Client: The target is the protein component of ribonuclease P from Cellvibrionales, part of the enzyme that trims precursor tRNAs. Its sequence is: MPIFSFKKTQRLLNASDYKQVFDHNRVKVANSSLLILAKPADGTSSRLGLVVAKKNIPTAVQRNRIKRVARETFRKAQFNRPLDIVFLARQGADSQSVQKLTGILEKSWAKLDERCKMLYQNA

My starting binder is a nanobody, numbered sequentially along the chain: QVQLQESGGGLVQAGGSLRVSCAASGRIDDFFVVAWFRQAPGKEREFLAAMLVLDIKSYGDSVRGRFTISRDYAKNSVDLQLDGLRPEDTAVYYCAASDSVLGYRRPENYEYWGQGTQVTVSS

Predicted complex (target, then binder):
Amino acid sequence: MPIFSFKKTQRLLNASDYKQVFDHNRVKVANSSLLILAKPADGTSSRLGLVVAKKNIPTAVQRNRIKRVARETFRKAQFNRPLDIVFLARQGADSQSVQKLTGILEKSWAKLDERCKMLYQNA
Amino acid sequence: QVQLQESGGGLVQAGGSLRVSCAASGRIDDFFVVAWFRQAPGKEREFLAAMLVLDIKSYGDSVRGRFTISRDYAKNSVDLQLDGLRPEDTAVYYCAASDSVLGYRRPENYEYWGQGTQVTVSS
Repeated sequence: MPIFSFKKTQRLLNASDYKQVFDHNRVKVANSSLLILAKPADGTSSRLGLVVAKKNIPTAVQRNRIKRVARETFRKAQFNRPLDIVFLARQGADSQSVQKLTGILEKSWAKLDERCKMLYQNA
Repeated sequence: QVQLQESGGGLVQAGGSLRVSCAASGRIDDFFVVAWFRQAPGKEREFLAAMLVLDIKSYGDSVRGRFTISRDYAKNSVDLQLDGLRPEDTAVYYCAASDSVLGYRRPENYEYWGQGTQVTVSS
């Protein structure tokens, strides 16, 4: 039994889910390692979709490592509102240690939430 | 250095069809987005369609239902099928590619461009 599997309620399930985020993202976080896009969730819980492309992260070991860190930090993150989120790894993300990448992602989820609060506070 | 090359343009009578193709010097599948734009004389570049990561497709409103984007894995290309052509579809058709999905409908967000292929629709 996979211990680290996402529940269905925590993940984007199909191409349409991803497209909705690509088209309607209201909140973004970007740096040298990653791009995170978010929109208000369609449902009652936050959901994550991952894009970790072979072009950017050549080895499967590193792609799986990045996916694992992204999922674990997302699972622990708390958002003021439910969000539908796409995480995209950029070239060079695989050069970060697990500790560094974890820190980057924890800060990125917090920044995403802060920007989401600001957007909806003013709406 | 990545180079994009369009092909398949030409002269066609109204109501006709053409297929334009975009090939890359490297693997075209390695881009986060490959998109088609067109530019008629005196007009801005107009978004037509995009092939996004995970084979997610998106279309501009003016061409929805008439144009179809697809991958051709054998030819290493992203193609646009142009059906029901009208004289107002006359333009140079451009292929563009990016390592980011951010703002993929906007031409200024693309790093790589082909030289374009002329499509002319006679009445």

What is the site like?

Consultant: Every structure and every effect on binding I describe is computed, not measured. The target offers a hydrophobic patch made of helical Ala15, Tyr18 and Phe22 and strand residues Leu35, Leu37, Val51 and Leu88. Around it lie its polar Lys19, Asp23, Asn25, Lys28, Lys55, Asn56, Arg90 and Gln91.

Client: In the binder's CDR3, Tyr104 lies against target Asp23 and hydrogen-bonds to it. What does Y104F do?

Consultant: Predicted affinity is lower, and the mutant has no reliable placement on the target. Phenylalanine keeps the ring but lacks the hydroxyl, so the bond to Asp23 probably matters. The starting sequence remains the working design.

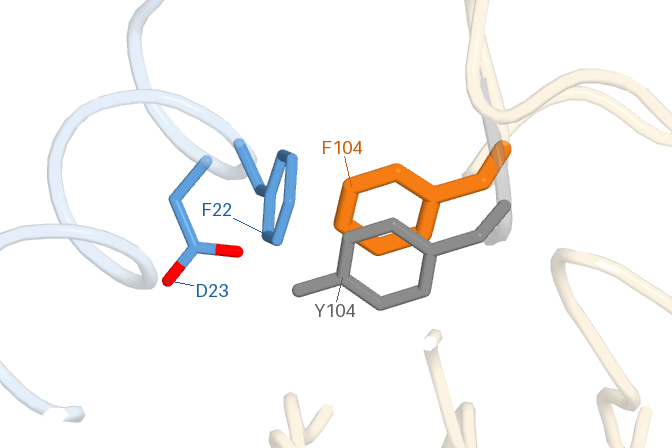
Y104F near target Phe22 and Asp23, with the old side chain gray, the new one orange and target residues blue. Each close-up shows one of several predicted models, with close polar atoms joined by dashes; the text follows the consensus of the predictions, so the two can differ.

Client: And V53D? The binder's Val53, in CDR2, rests on target Phe22 and Val51.

Consultant: That is predicted to destabilize the complex severely, and no convincing pose emerges. Burying a carboxylate against hydrophobic side chains likely costs its water shell with nothing in return. Valine stays.

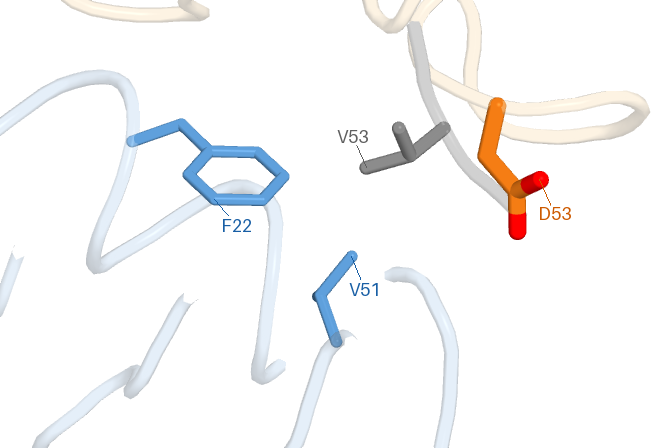
V53D, laid onto the earlier pose, with target Phe22 and Val51.

Client: What about D29S with D30S, in CDR1? Binder Asp29 has no stable contact, while Asp30 leans on target Lys55.

Consultant: The pair comes out ahead in the prediction and gives us a new working design. Ser29 now lies against Lys55, and Ser30 grazes target Asn56. Small, neutral residues may let the loop settle better even beside a lysine, though I cannot credit either substitution alone.

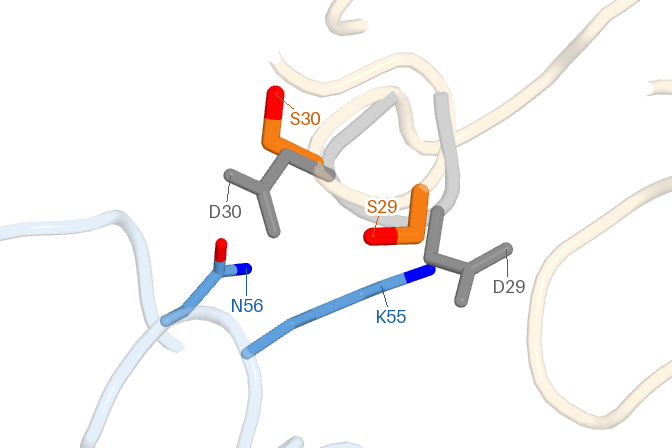
D29S and D30S near target Lys55 and Asn56, with the old binder laid onto the new pose.

Client: Binder Ile56, in CDR2, sits among target Ala15, Tyr18, Lys19 and Phe22. How does I56N fare?

Consultant: Predicted affinity is much lower, and the binder's position becomes uncertain. Asparagine is similar in size but polar, presumably a poor cover for this largely nonpolar helix face. We keep isoleucine.

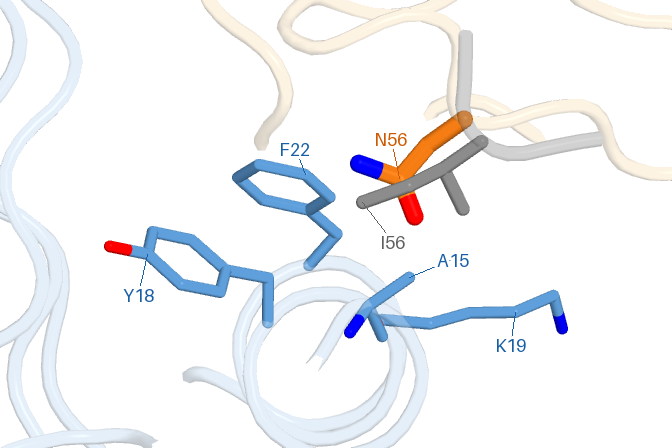
I56N beside target Ala15, Tyr18, Lys19 and Phe22.

Client: Take D99Y with V101D, in CDR3. Binder Asp99 now only brushes target Arg90, and Val101 presses on target Phe22 and Leu37.

Consultant: This mutant falls far behind in the prediction, without a dependable pose, and is dropped. Putting a charge on the hydrophobic patch is a plausible cause, but the bulky tyrosine could also be responsible.

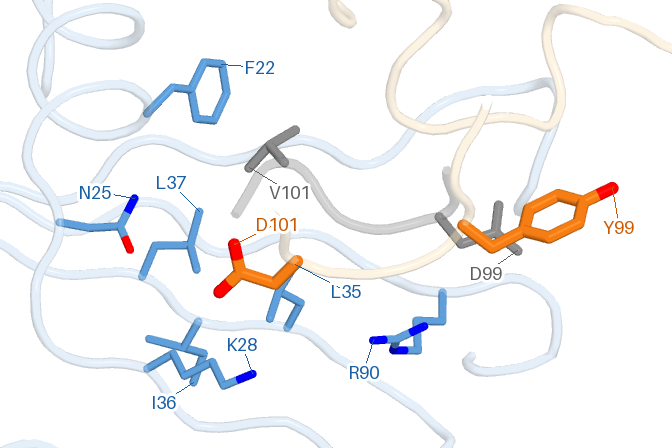
D99Y and V101D, laid onto the earlier pose, with target residues including Phe22, Leu37 and Arg90.

Client: The binder's Phe31, in CDR1, has no lasting contact with the target. Does F31L matter?

Consultant: It is predicted to stabilize the complex, so it joins the working design. The backbone of Leu31 hydrogen-bonds to target Lys55, and binder Ser29 gains a hydrogen bond to target Gln91, although binder Leu102 loses its hold on target Lys28. Since the new bonds do not involve the leucine side chain, I suspect it helps by letting the loop shift.

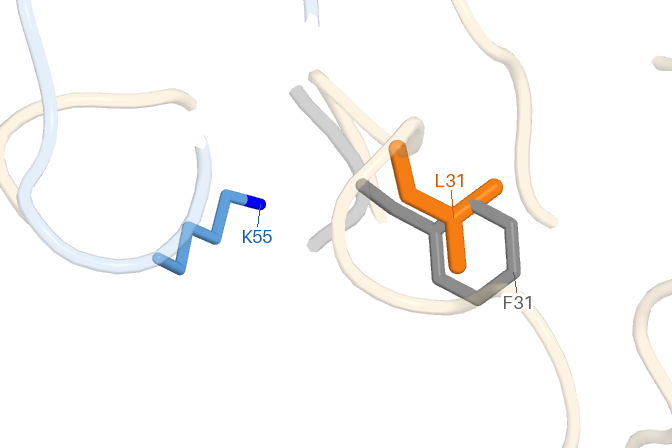
F31L with target Lys55.

Client: At this point binder Asp99 makes a backbone hydrogen bond to target Arg90. What happens with D99R?

Consultant: Predicted affinity is essentially unchanged, and aspartate stays. Arg99 puts a positive charge near Arg90, while binder Leu102 returns to target Lys28. Those effects may offset each other; either way, an acid seems dispensable here.

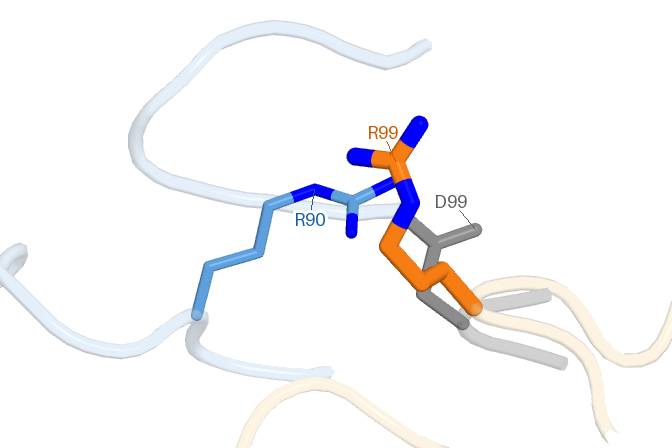
D99R with target Arg90.

Client: How about S58I? The binder's Ser58, in CDR2, just skims target Lys19.

Consultant: It comes out far behind in the prediction and is not kept. Ile58 does lie against Lys19, and binder Arg105 is no longer near that lysine's like charge. Both changes look favorable, so the contacts do not explain this result.

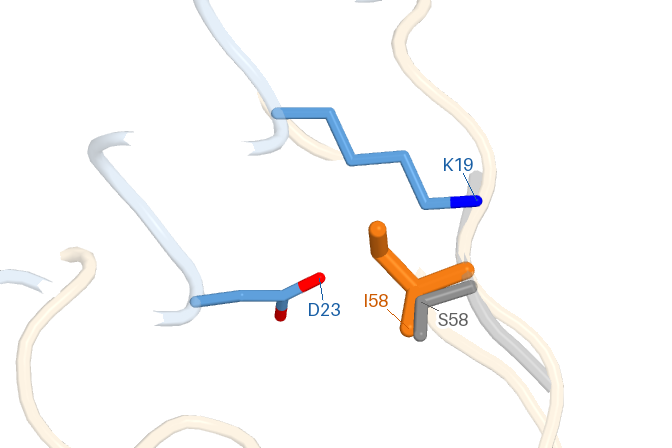
S58I near target Lys19 and Asp23.

Client: Suppose I56N goes into the present working design, where binder Ile56 still covers target Ala15, Tyr18, Lys19 and Phe22?

Consultant: Again the substitution is predicted to destabilize the complex greatly, leaving no trustworthy pose, so Ile56 remains. Seeing this in both backgrounds strengthens the inference that the helix needs a hydrophobic partner.

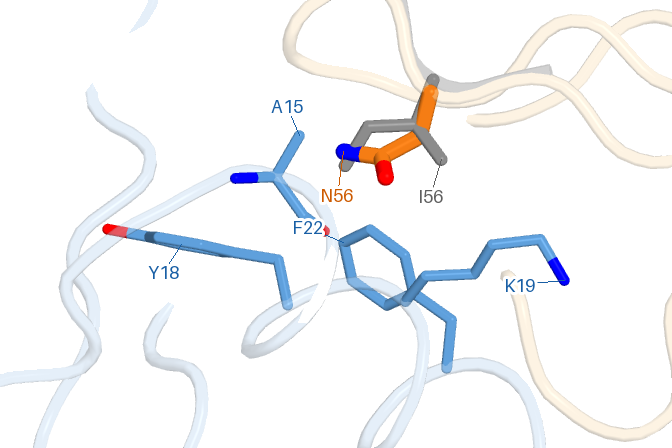
I56N with target Ala15, Tyr18, Lys19 and Phe22.

Client: And S58Y with D99Y? Binder Ser58 lightly touches target Lys19, and Asp99 has its backbone bond to target Arg90.

Consultant: Predicted affinity is far lower, the placement is unresolved, and neither is adopted. Position 58 may dislike larger residues, as isoleucine suggested. But Tyr99 has also appeared in another heavily penalized pair, so I cannot divide the blame.

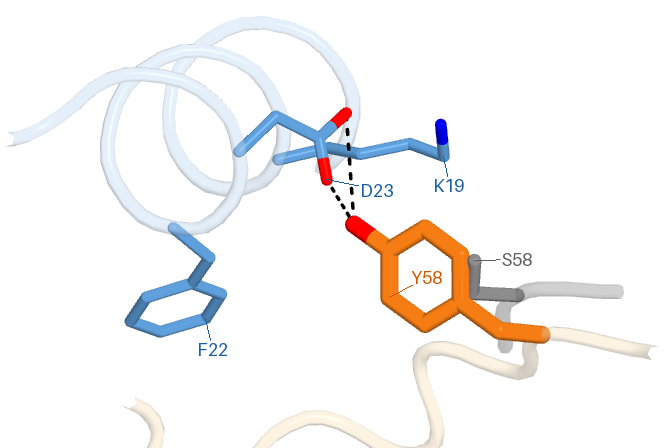
S58Y near target Lys19, Phe22 and Asp23.

Client: Binder Val53 currently nestles against target Phe22, Val51 and Leu88. What does V53P give?

Consultant: Higher predicted affinity, and proline enters the working design. Pro53 keeps the same partners, and binder Phe32 gains contact with target Arg90. Proline is compact and nonpolar like valine, and its ring restricts the backbone, which may hold CDR2 in a suitable shape.

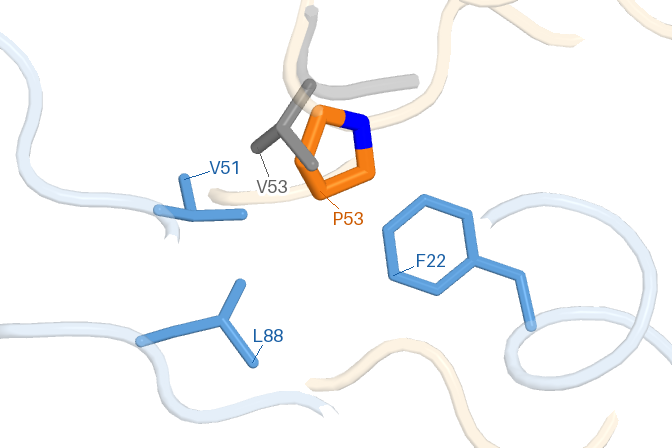
V53P with target Phe22, Val51 and Leu88.

Client: What of I28T with K57P? Binder Ile28, in CDR1, is only just in reach of target Lys55, as is Lys57, in CDR2, of target Lys19.

Consultant: The mutant comes out about level in the prediction, so the working design stands. Both new residues stay peripheral, which may explain the tolerance. Binder Ser29 adds a backbone hydrogen bond to target Lys55 and binder Leu102 meets target Lys28, without a clear net benefit.

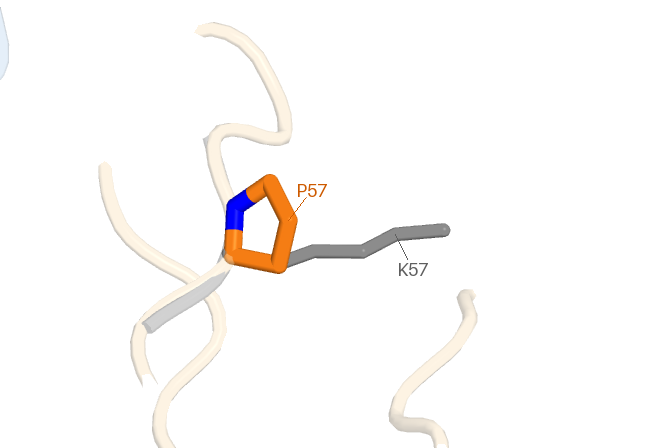
K57P, with no target residue close enough to be drawn.

Client: Now pair I28T with L102V. Binder Ile28 still grazes target Lys55, and Leu102, in CDR3, has only a glancing contact with target Asn25.

Consultant: Together they are predicted to stabilize the complex, and both carry forward. Thr28 stays marginal, while Val102 settles against target Lys28. Binder Ser29 gains a backbone hydrogen bond to target Asn56 and closer contact with Gln91, though binder Val101 leaves target Leu37. Valine may fit the lysine's hydrocarbon stem well, but neither substitution appears alone, so the credit belongs to the pair.

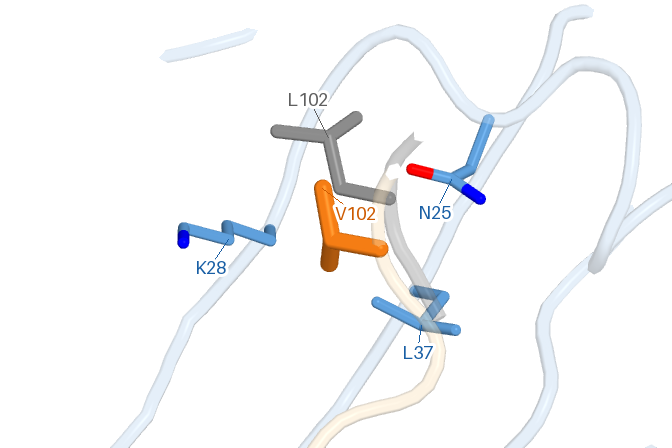
L102V near target Asn25, Lys28 and Leu37.

Client: Consider S30R with P53A. Binder Ser30 brushes target Asn56 and Gln91, and Pro53 sits on target Phe22, Val51 and Leu88.

Consultant: This one comes out behind in the prediction and is set aside. Arg30 makes the same faint contacts, Ala53 no longer reaches Leu88, and binder Ser29 loses its snug fit on Gln91. Alanine probably underfills the patch, though the arginine may contribute.

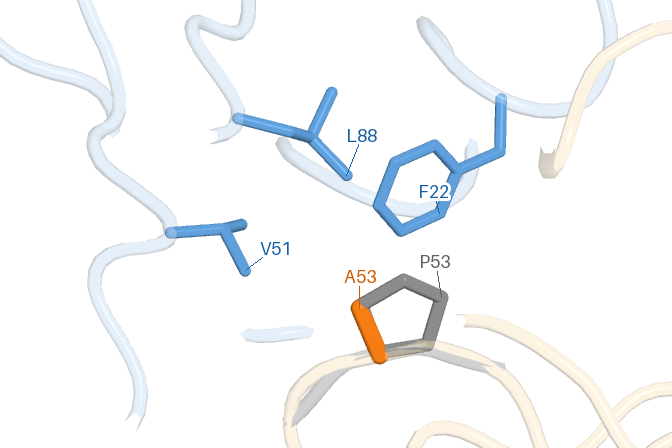
P53A with target Phe22, Val51 and Leu88.

Client: And S29N with P53Q? Binder Ser29 hydrogen-bonds to target Asn56 through its backbone, and both bonds to and rests on target Gln91. Pro53 has the same hydrophobic neighbors.

Consultant: Predicted affinity is lower, so we keep serine and proline. Asn29 switches to target Lys55, lying against it and forming hydrogen bonds, while Gln53 retains only target Val51. Losing Phe22 and Leu88 fits a preference for nonpolar residues at 53, but the rearranged CDR1 could also cost something.

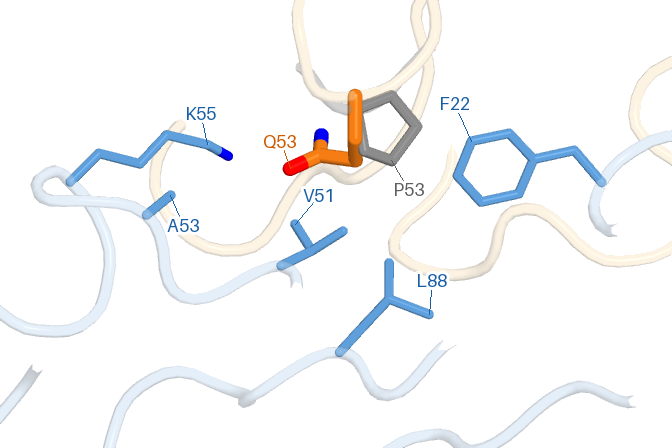
P53Q among target residues including Phe22, Val51 and Leu88.

Client: What about L31V with Y104R? Binder Leu31 has its backbone bond to target Lys55, and Tyr104 lies on target Phe22 and Asp23, hydrogen-bonding to the latter.

Consultant: The prediction puts this mutant far behind, and it is not retained. Val31 preserves the backbone bond, but Arg104 finds no persistent partner, despite the nearby aspartate. Binder Ile56 picks up target Phe22, while binder Ser29 loses its Asn56 bond and its close fit on Gln91. Given Y104F, I suspect the missing tyrosine, without being able to clear Val31.

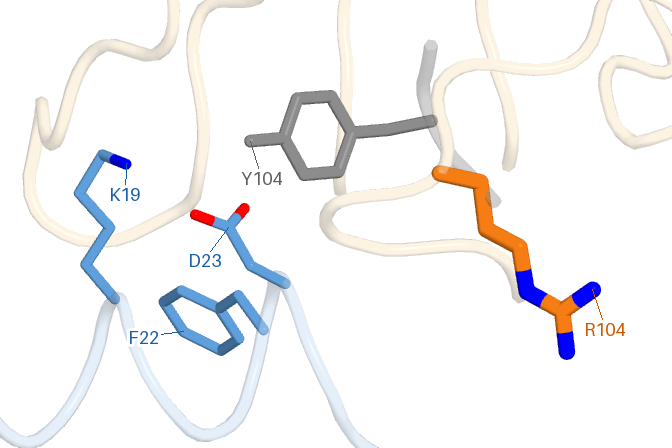
Y104R near target Lys19, Phe22 and Asp23.

Client: Which design is best overall?

Consultant: The one carrying I28T, D29S, D30S, F31L, V53P and L102V. It comes out far ahead of the start in the prediction, with a confidently modelled interface. Its sequence is: QVQLQESGGGLVQAGGSLRVSCAASGRTSSLFVVAWFRQAPGKEREFLAAMLPLDIKSYGDSVRGRFTISRDYAKNSVDLQLDGLRPEDTAVYYCAASDSVVGYRRPENYEYWGQGTQVTVSS

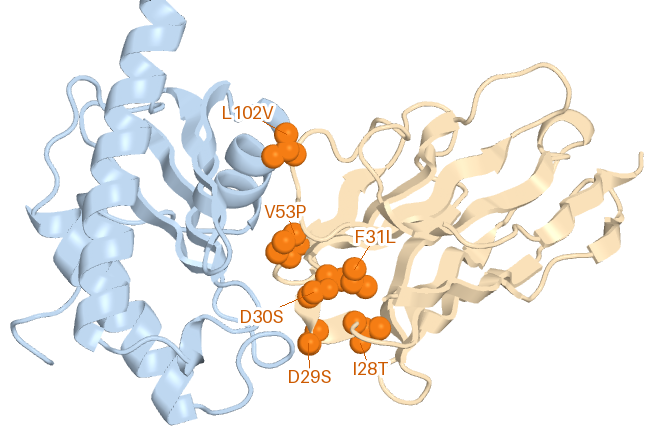
The whole final complex, with the target pale blue, the binder pale orange and side chains that differ from the start as orange spheres.

Client: So what does this target want from a binder?

Consultant: The predictions favor nonpolar cover for its hydrophobic patch. Binder Pro53 fits target Phe22, Val51 and Leu88, and binder Ile56 covers the target helix at Ala15, Tyr18 and Lys19. The binder's Phe32, Leu52, Leu54 and Val101 complete that surface, though none is varied alone. Position 104 favors tyrosine, with a ring for target Phe22 and a hydroxyl for Asp23.

At the rim, the predictions favor serines at binder positions 29 and 30 and leucine at 31, with that loop hydrogen-bonding to target Lys55, Asn56 and Gln91. Valine at 102, adopted along with threonine at 28, rests on target Lys28.

They argue against aspartate at binder position 53, asparagine at 56, isoleucine at 58 and removing the hydroxyl at 104. With less certainty, because the evidence comes from pairs, they also disfavor alanine or glutamine at 53, tyrosine at 58 or 99, aspartate at 101 and arginine at 104. Adding acids simply because the site is rich in lysine and arginine finds no support: here, fit on the hydrophobic patch and well-placed hydrogen bonds appear to matter more.